The target is a nuclear transport factor 2 family protein from Providencia, possibly a single domain of it, and the binder is a nanobody.

Target sequence: MTNAQWVTQALNVVLGEDIGSLSVAKQYFSDKYIQVVDGKQINFNEFIAHLQVLKEATESIVITIKSIAEGDGCVHTQHLAKATKKDGSISEFEVFACFQIEDGKIIGHVFNPVINL

Starting nanobody: QVQLQESGGGLVQAGGSLRLSCATSTHLYSLKSVAWFRQAPGKEREFVAVLDLSFGFTDYANSVKNRFTISRDNAKNTVYLQMNSLKPEDTAVYYCAASDEPSYWLNSDSYGNWGQGTQVTVSS

Predicted structure:
Amino acid sequence: MTNAQWVTQALNVVLGEDIGSLSVAKQYFSDKYIQVVDGKQINFNEFIAHLQVLKEATESIVITIKSIAEGDGCVHTQHLAKATKKDGSISEFEVFACFQIEDGKIIGHVFNPVINL
Amino acid sequence: QVQLQESGGGLVQAGGSLRLSCATSTHLYSLKSVAWFRQAPGKEREFVAVLDLSFGFTDYANSVKNRFTISRDNAKNTVYLQMNSLKPEDTAVYYCAASDEPSYWLNSDSYGNWGQGTQVTVSS
């Protein structure tokens, strides 16, 4: 399985099918995980806590990969996240991300969310 | 305890614009989200817009998409709501809300800190 295929699976499972599951998230993400978004850094515990809030807020999240590439221990994605919320409303976000991988786990990433479509 | 102060409300003709400000008593990086809600007379308080500071998302109620823009100035610890193409239906008291915990963006019960509100009146 390539790093690109691994990240694709992680996005679909951790942010979609099994969103908020700690045991599932640990299969793809390192305990050392650090996320940086718009200058704000969060760790793995904060990341999983936020996913659990998203689980409570949504009926589903569907990930669509628009483009993906590997280089320098990193997987670069352009992907859409389509959230169907519990009140029935729909929001769609475009995300440009770089996922850093070490020892078969995602250890960090920098991404620029967010164009509401 | 975060203190929030709204400003920028007023009376405007339909089709006009206003920019609301929400000054926070703390660095924006210490917050998980900042949102705008509004309440028209006789109606429930409703979600308008949110800036999620953990994942960097913005989101909007369908009624205001493409007309309203939420933004921030980290140096001033201030969040803005730019309101364009205003309609009489936008007439309400606008409230700024903030959370330092992960929260459901659309649910007002998820926010522990609120401003006093600022009146926006849109005349036809």

The site spans a helical stretch from target Glu46 to Ala57 and neighbouring strands and loops, including Gln35, Lys40, Lys85 and Phe93. Numbering runs sequentially along each chain, without an antibody scheme. All structures and outcomes here come from computation, and no affinity has been measured. Each design is compared with the parent sequence, the best so far.

## Design 1: Position 56

Problem: What does G56R do in the nanobody's CDR2?

Solution: Predicted affinity decreases. Gly56 only grazes target Val37, Pro113 and Val114, and with arginine the complex cannot be modelled reliably. There may be no room for a long side chain, or the loop may need glycine's flexibility.

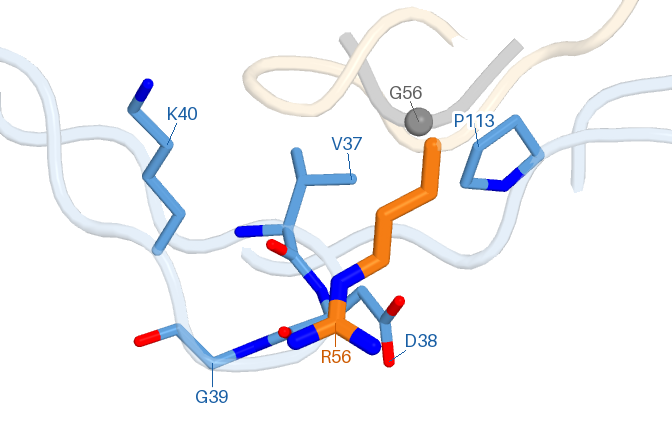
G56R overlaid on the parent's pose near target Val37, Asp38 and Pro113, with the old side chain gray, the new one orange and target residues blue. Throughout, dashed lines are the polar contacts of just the one model drawn; the text counts only contacts that most of the models share.

## Design 2: Position 102

Problem: How does P102D, in CDR3, affect binding?

Solution: It is predicted to strengthen binding greatly. Pro102 rests against target Ala49 and Val53, whereas Asp102 keeps the Val53 contact and hydrogen-bonds to His50. Binder Trp105 also reaches Val53. A carboxylate can pair with histidine as proline cannot, which probably explains the gain. P102D is carried forward.

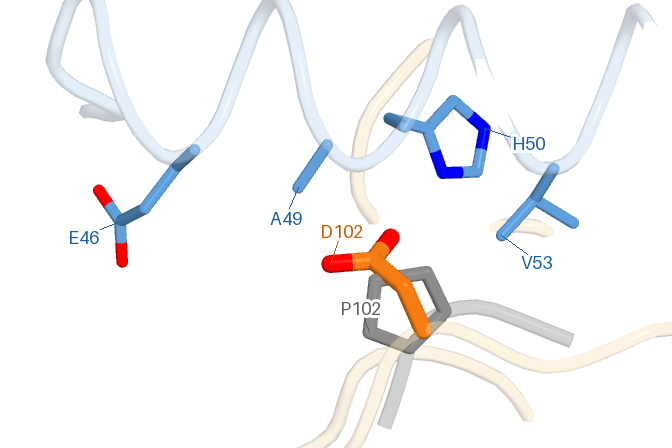
P102D beside target Ala49, His50 and Val53.

## Design 3: Position 57

Problem: What follows from adding a hydroxyl in CDR2 with F57Y?

Solution: Predicted affinity decreases sharply. Phe57 lies against target Leu54, Phe93 and Val114, and tyrosine loses Leu54. Binder Ser54, Phe55 and Trp105 also lose contacts. The hydroxyl seems poorly suited to this nonpolar patch, so Phe57 stays.

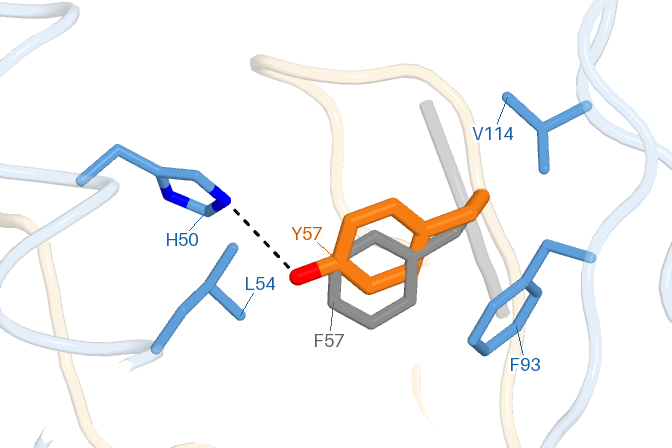
F57Y among target Leu54, Phe93 and Val114.

## Design 4: Positions 32 and 55

Problem: How does K32Y/F55W, spanning CDR1 and CDR2, fare?

Solution: The pair is predicted to weaken binding and is dropped. Tyr32 gives up lysine's salt bridge to target Glu46. Trp55 keeps phenylalanine's contacts with target Gln35, Phe47, His50, Leu51 and Leu54 and adds Leu15 and Phe111, but binder Ser54 loses its backbone hydrogen bond to Gln35. This design alone cannot show which change is responsible.

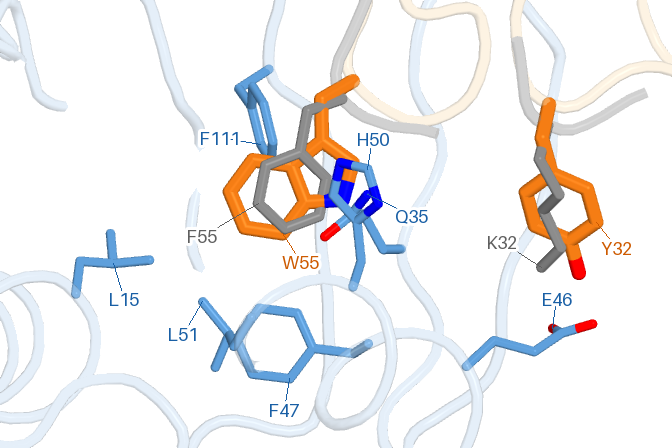
K32Y/F55W with target Leu15, Glu46, Phe47, His50 and Phe111.

## Design 5: Position 32

Problem: What does K32Y do by itself?

Solution: Predicted affinity increases, and K32Y joins the parent sequence. The salt bridge to target Glu46 disappears, Tyr32 just brushes Lys40, and binder Tyr60 gains contact with Asn116. These contacts explain little, though removing a positive charge near Lys40 may help. The result points to F55W as the liability in Design 4, perhaps because its larger ring displaces the loop.

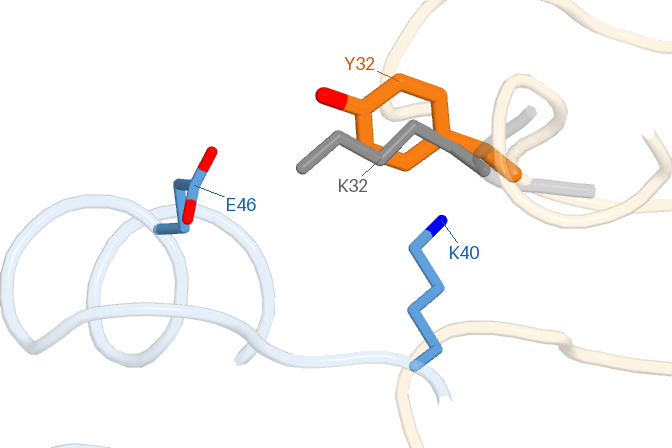
K32Y near target Lys40 and Glu46.

## Design 6: Positions 56 and 102

Problem: What happens with G56R/D102G?

Solution: A large decrease in affinity is predicted, and neither change is kept. No dependable binding arrangement emerges. Glycine cannot make the side-chain hydrogen bond from Asp102 to target His50, and Arg56 was already unfavorable alone, so both may contribute.

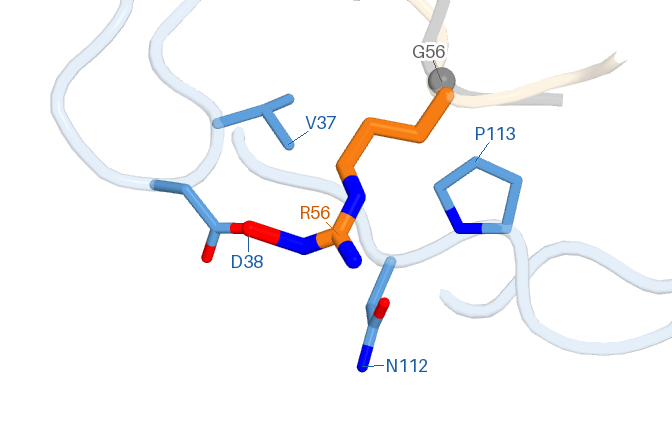
G56R, from the double change, near target Val37, Asp38 and Pro113.

## Design 7: Position 59

Problem: Can glutamine stand in for aspartate in CDR2, as D59Q?

Solution: The change is predicted to weaken binding severely. Asp59 forms a salt bridge with target Lys85 and hydrogen bonds with Ser91 and Asn116, while the variant's placement is uncertain. Glutamine is neutral and longer, so it probably misses both the charge and the spacing required. Asp59 remains.

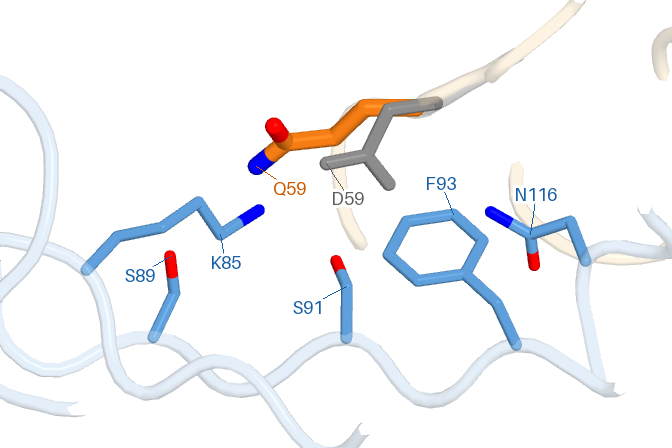
D59Q overlaid on the parent's pose near target Lys85, Ser91 and Asn116.

## Design 8: Positions 54 and 106

Problem: What is the effect of S54V/L106E, in CDR2 and CDR3?

Solution: Predicted affinity increases, and both changes are carried forward. Like serine, Val54 touches target His50 and makes a backbone hydrogen bond to Gln35. Leu106 only skims target Lys85 and Asp87, whereas Glu106 forms a salt bridge with Lys85. Binder Thr58 and Lys65 also gain hydrogen bonds, to Asn116 and the Ile90 backbone respectively. The salt bridge is a plausible cause, but neither change is tested alone.

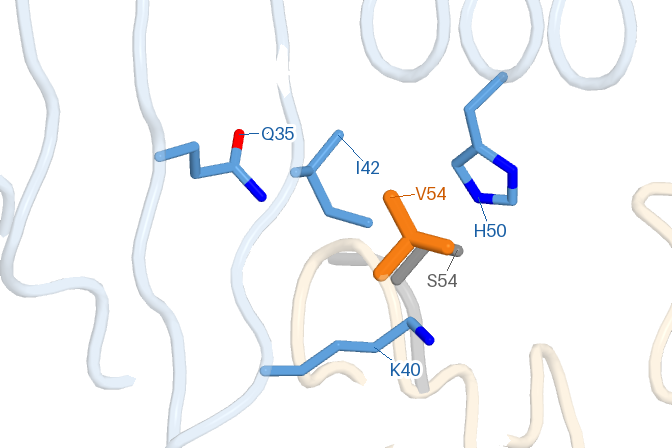
S54V, from the double change, beside target Gln35, Ile42 and His50.

## Design 9: Positions 55 and 56

Problem: How does CDR2 respond to F55N/G56M?

Solution: Predicted affinity decreases steeply, with no trustworthy model of the complex. Asparagine removes the ring that sits among target Phe47, His50, Leu51 and Leu54, while methionine adds bulk near Val37. Either could be responsible, and the parent sequence stands.

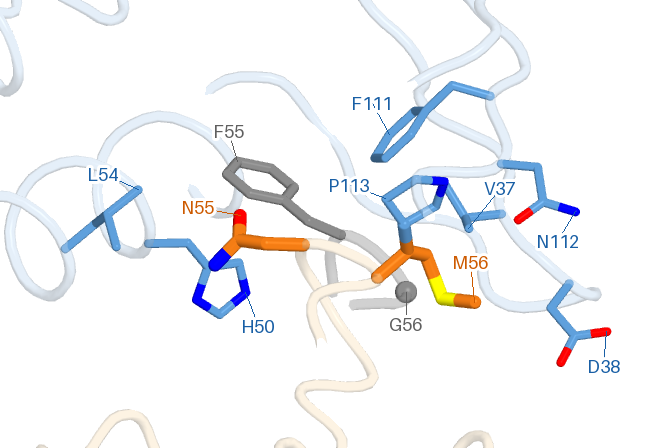
F55N/G56M with target Val37, His50, Leu54 and Phe111.

## Design 10: Positions 52 and 102

Problem: What comes of D52E/D102W, in CDR2 and CDR3?

Solution: This pair is predicted to weaken binding greatly and is discarded. Both parent aspartates hydrogen-bond to target His50, and the variant cannot be placed with confidence. Glutamate may overreach, while tryptophan trades the carboxylate for bulk. Their effects cannot be separated.

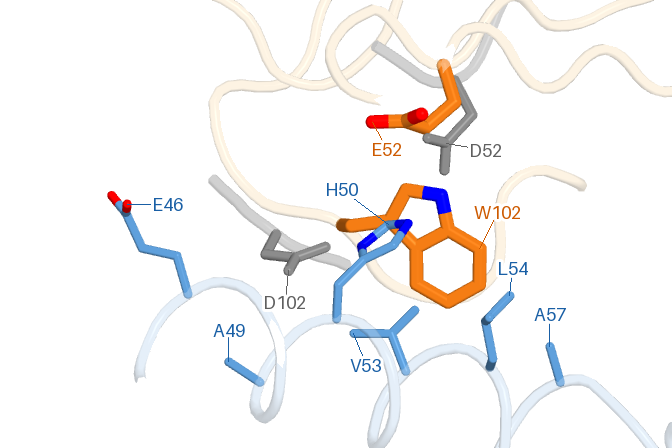
D52E/D102W overlaid on the parent's pose near target Ala49, His50 and Val53.

## Design 11: Positions 30 and 103

Problem: What do the added charges of S30D/S103K, in CDR1 and CDR3, do?

Solution: They are predicted to strengthen binding, and both enter the parent sequence. Before and after, position 30 only grazes target Lys40 and position 103 only grazes Val53. At target Asn116, binder Asp59 and Tyr60 regain contacts while Thr58 loses a hydrogen bond. Attraction between Asp30 and Lys40 is possible, but the contacts establish no cause.

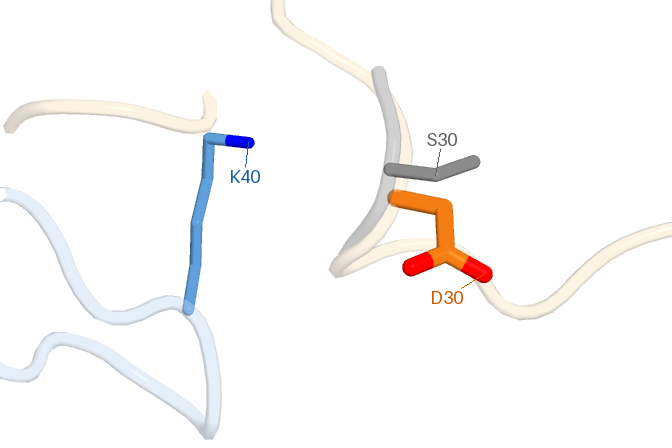
S30D, from the double change, near target Lys40.

## Design 12: Positions 54 and 102

Problem: What if V54S/D102P restores two starting residues?

Solution: Predicted affinity decreases by a wide margin, so neither is restored. Ser54 keeps the backbone bond to target Gln35 but loses contact with His50. Pro102 touches Ala49 and gives up aspartate's hydrogen bonds to the side chain and backbone of His50. New CDR1 contacts with Asp38 and His50 apparently do not compensate.

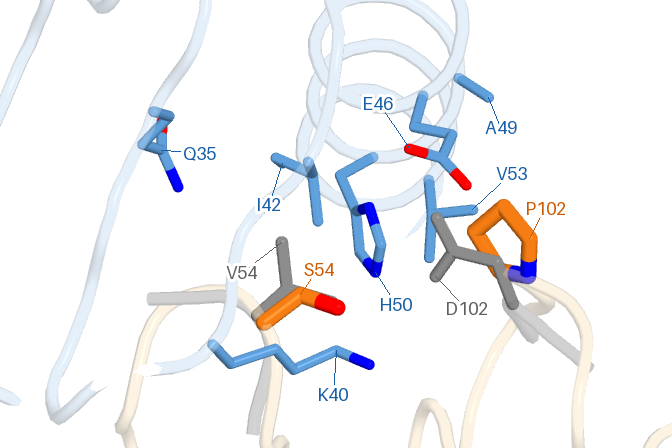
V54S/D102P with target Gln35, Ala49 and His50.

## Design 13: Position 102

Problem: How does D102P fare alone?

Solution: It is predicted to weaken binding greatly, and Asp102 stays. The hydrogen bonds from this position to target His50 again vanish, along with contacts from binder Asp59 and Tyr60 to Asn116. Proline is therefore enough to account for a large loss in Design 12, leaving the value of Val54 unresolved.

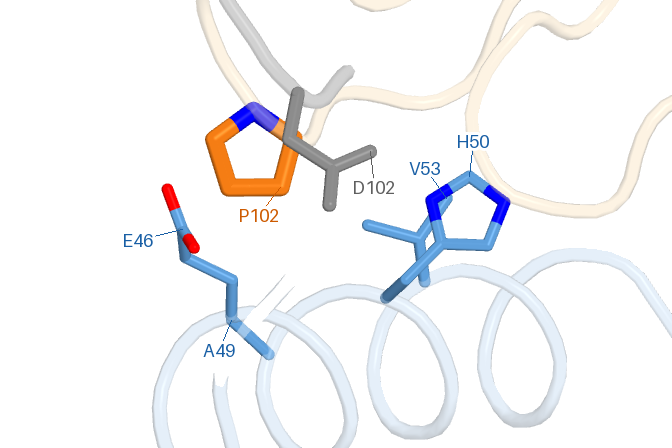
D102P beside target Ala49, His50 and Val53.

## Design 14: Position 104

Problem: What does Y104P do to the CDR3 interface?

Solution: Predicted affinity is essentially unchanged, and the parent sequence is retained. Tyr104 leans on target Ala57, while proline meets Val53 and Glu56 instead. Gains and losses elsewhere seem to balance. An aromatic ring appears dispensable here.

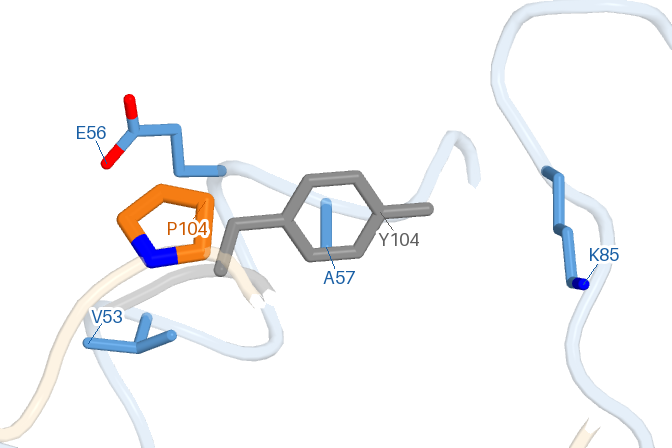
Y104P near target Val53, Glu56 and Ala57.

## Design 15: Position 104

Problem: And what does Y104D do?

Solution: Predicted affinity decreases, so Tyr104 stays. Aspartate makes only glancing contact with target Val53 and Ala57, and binder Asp59 loses its hydrogen bond to Asn116. Since tyrosine and proline both serve, this spot may prefer a nonpolar surface to a negative charge.

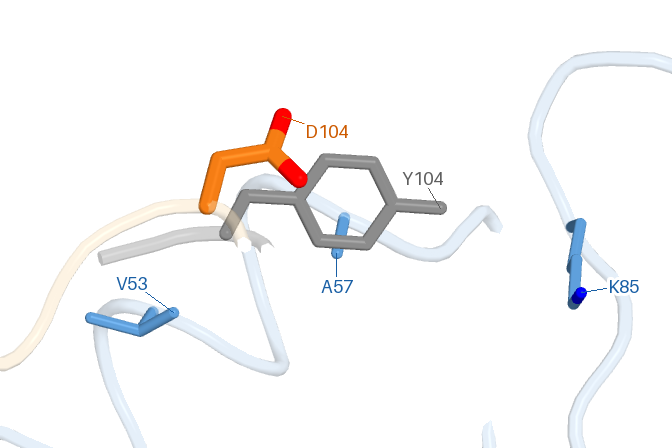
Y104D near target Val53 and Ala57.

## What the target wants

The best sequence is Design 11, which carries S30D/K32Y/S54V/P102D/S103K/L106E. Its interface is modelled confidently, and its predicted affinity is far above that of the start.

Best sequence: QVQLQESGGGLVQAGGSLRLSCATSTHLYDLYSVAWFRQAPGKEREFVAVLDLVFGFTDYANSVKNRFTISRDNAKNTVYLQMNSLKPEDTAVYYCAASDEDKYWENSDSYGNWGQGTQVTVSS

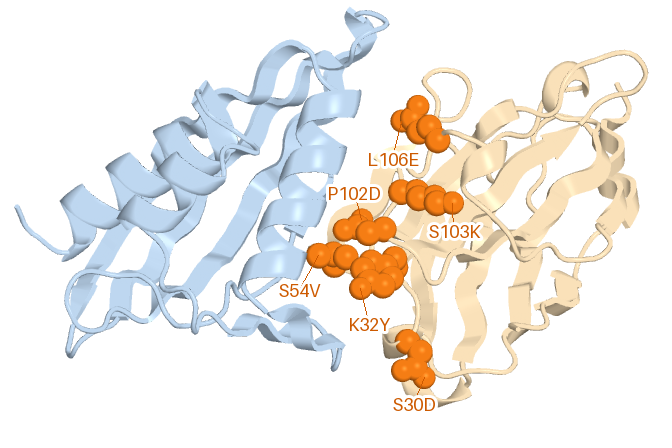
The final complex, with the target pale blue, the binder pale orange and side chains that differ from the start as orange spheres.

The predictions favor short acidic side chains at binder positions 52 and 102, hydrogen-bonded to target His50, with the clearest evidence for Asp102. They also favor Asp59 facing target Lys85, Ser91 and Asn116, possibly supported by Glu106 at Lys85. Binder Phe55 and Phe57 supply the nonpolar core, the first against target Phe47, Leu51 and Leu54, the second against Phe93 and Val114.

At the edges, tyrosine is preferred to lysine at binder position 32, and position 104 accepts tyrosine or proline. Asp30, Val54, Lys103 and Glu106 are supported only in the pairs in which they arrive.

The predictions argue against bulk at binder position 56, a larger ring at 55, a hydroxyl at 57, glutamine at 59, loss of aspartate at 102 and a negative charge at 104.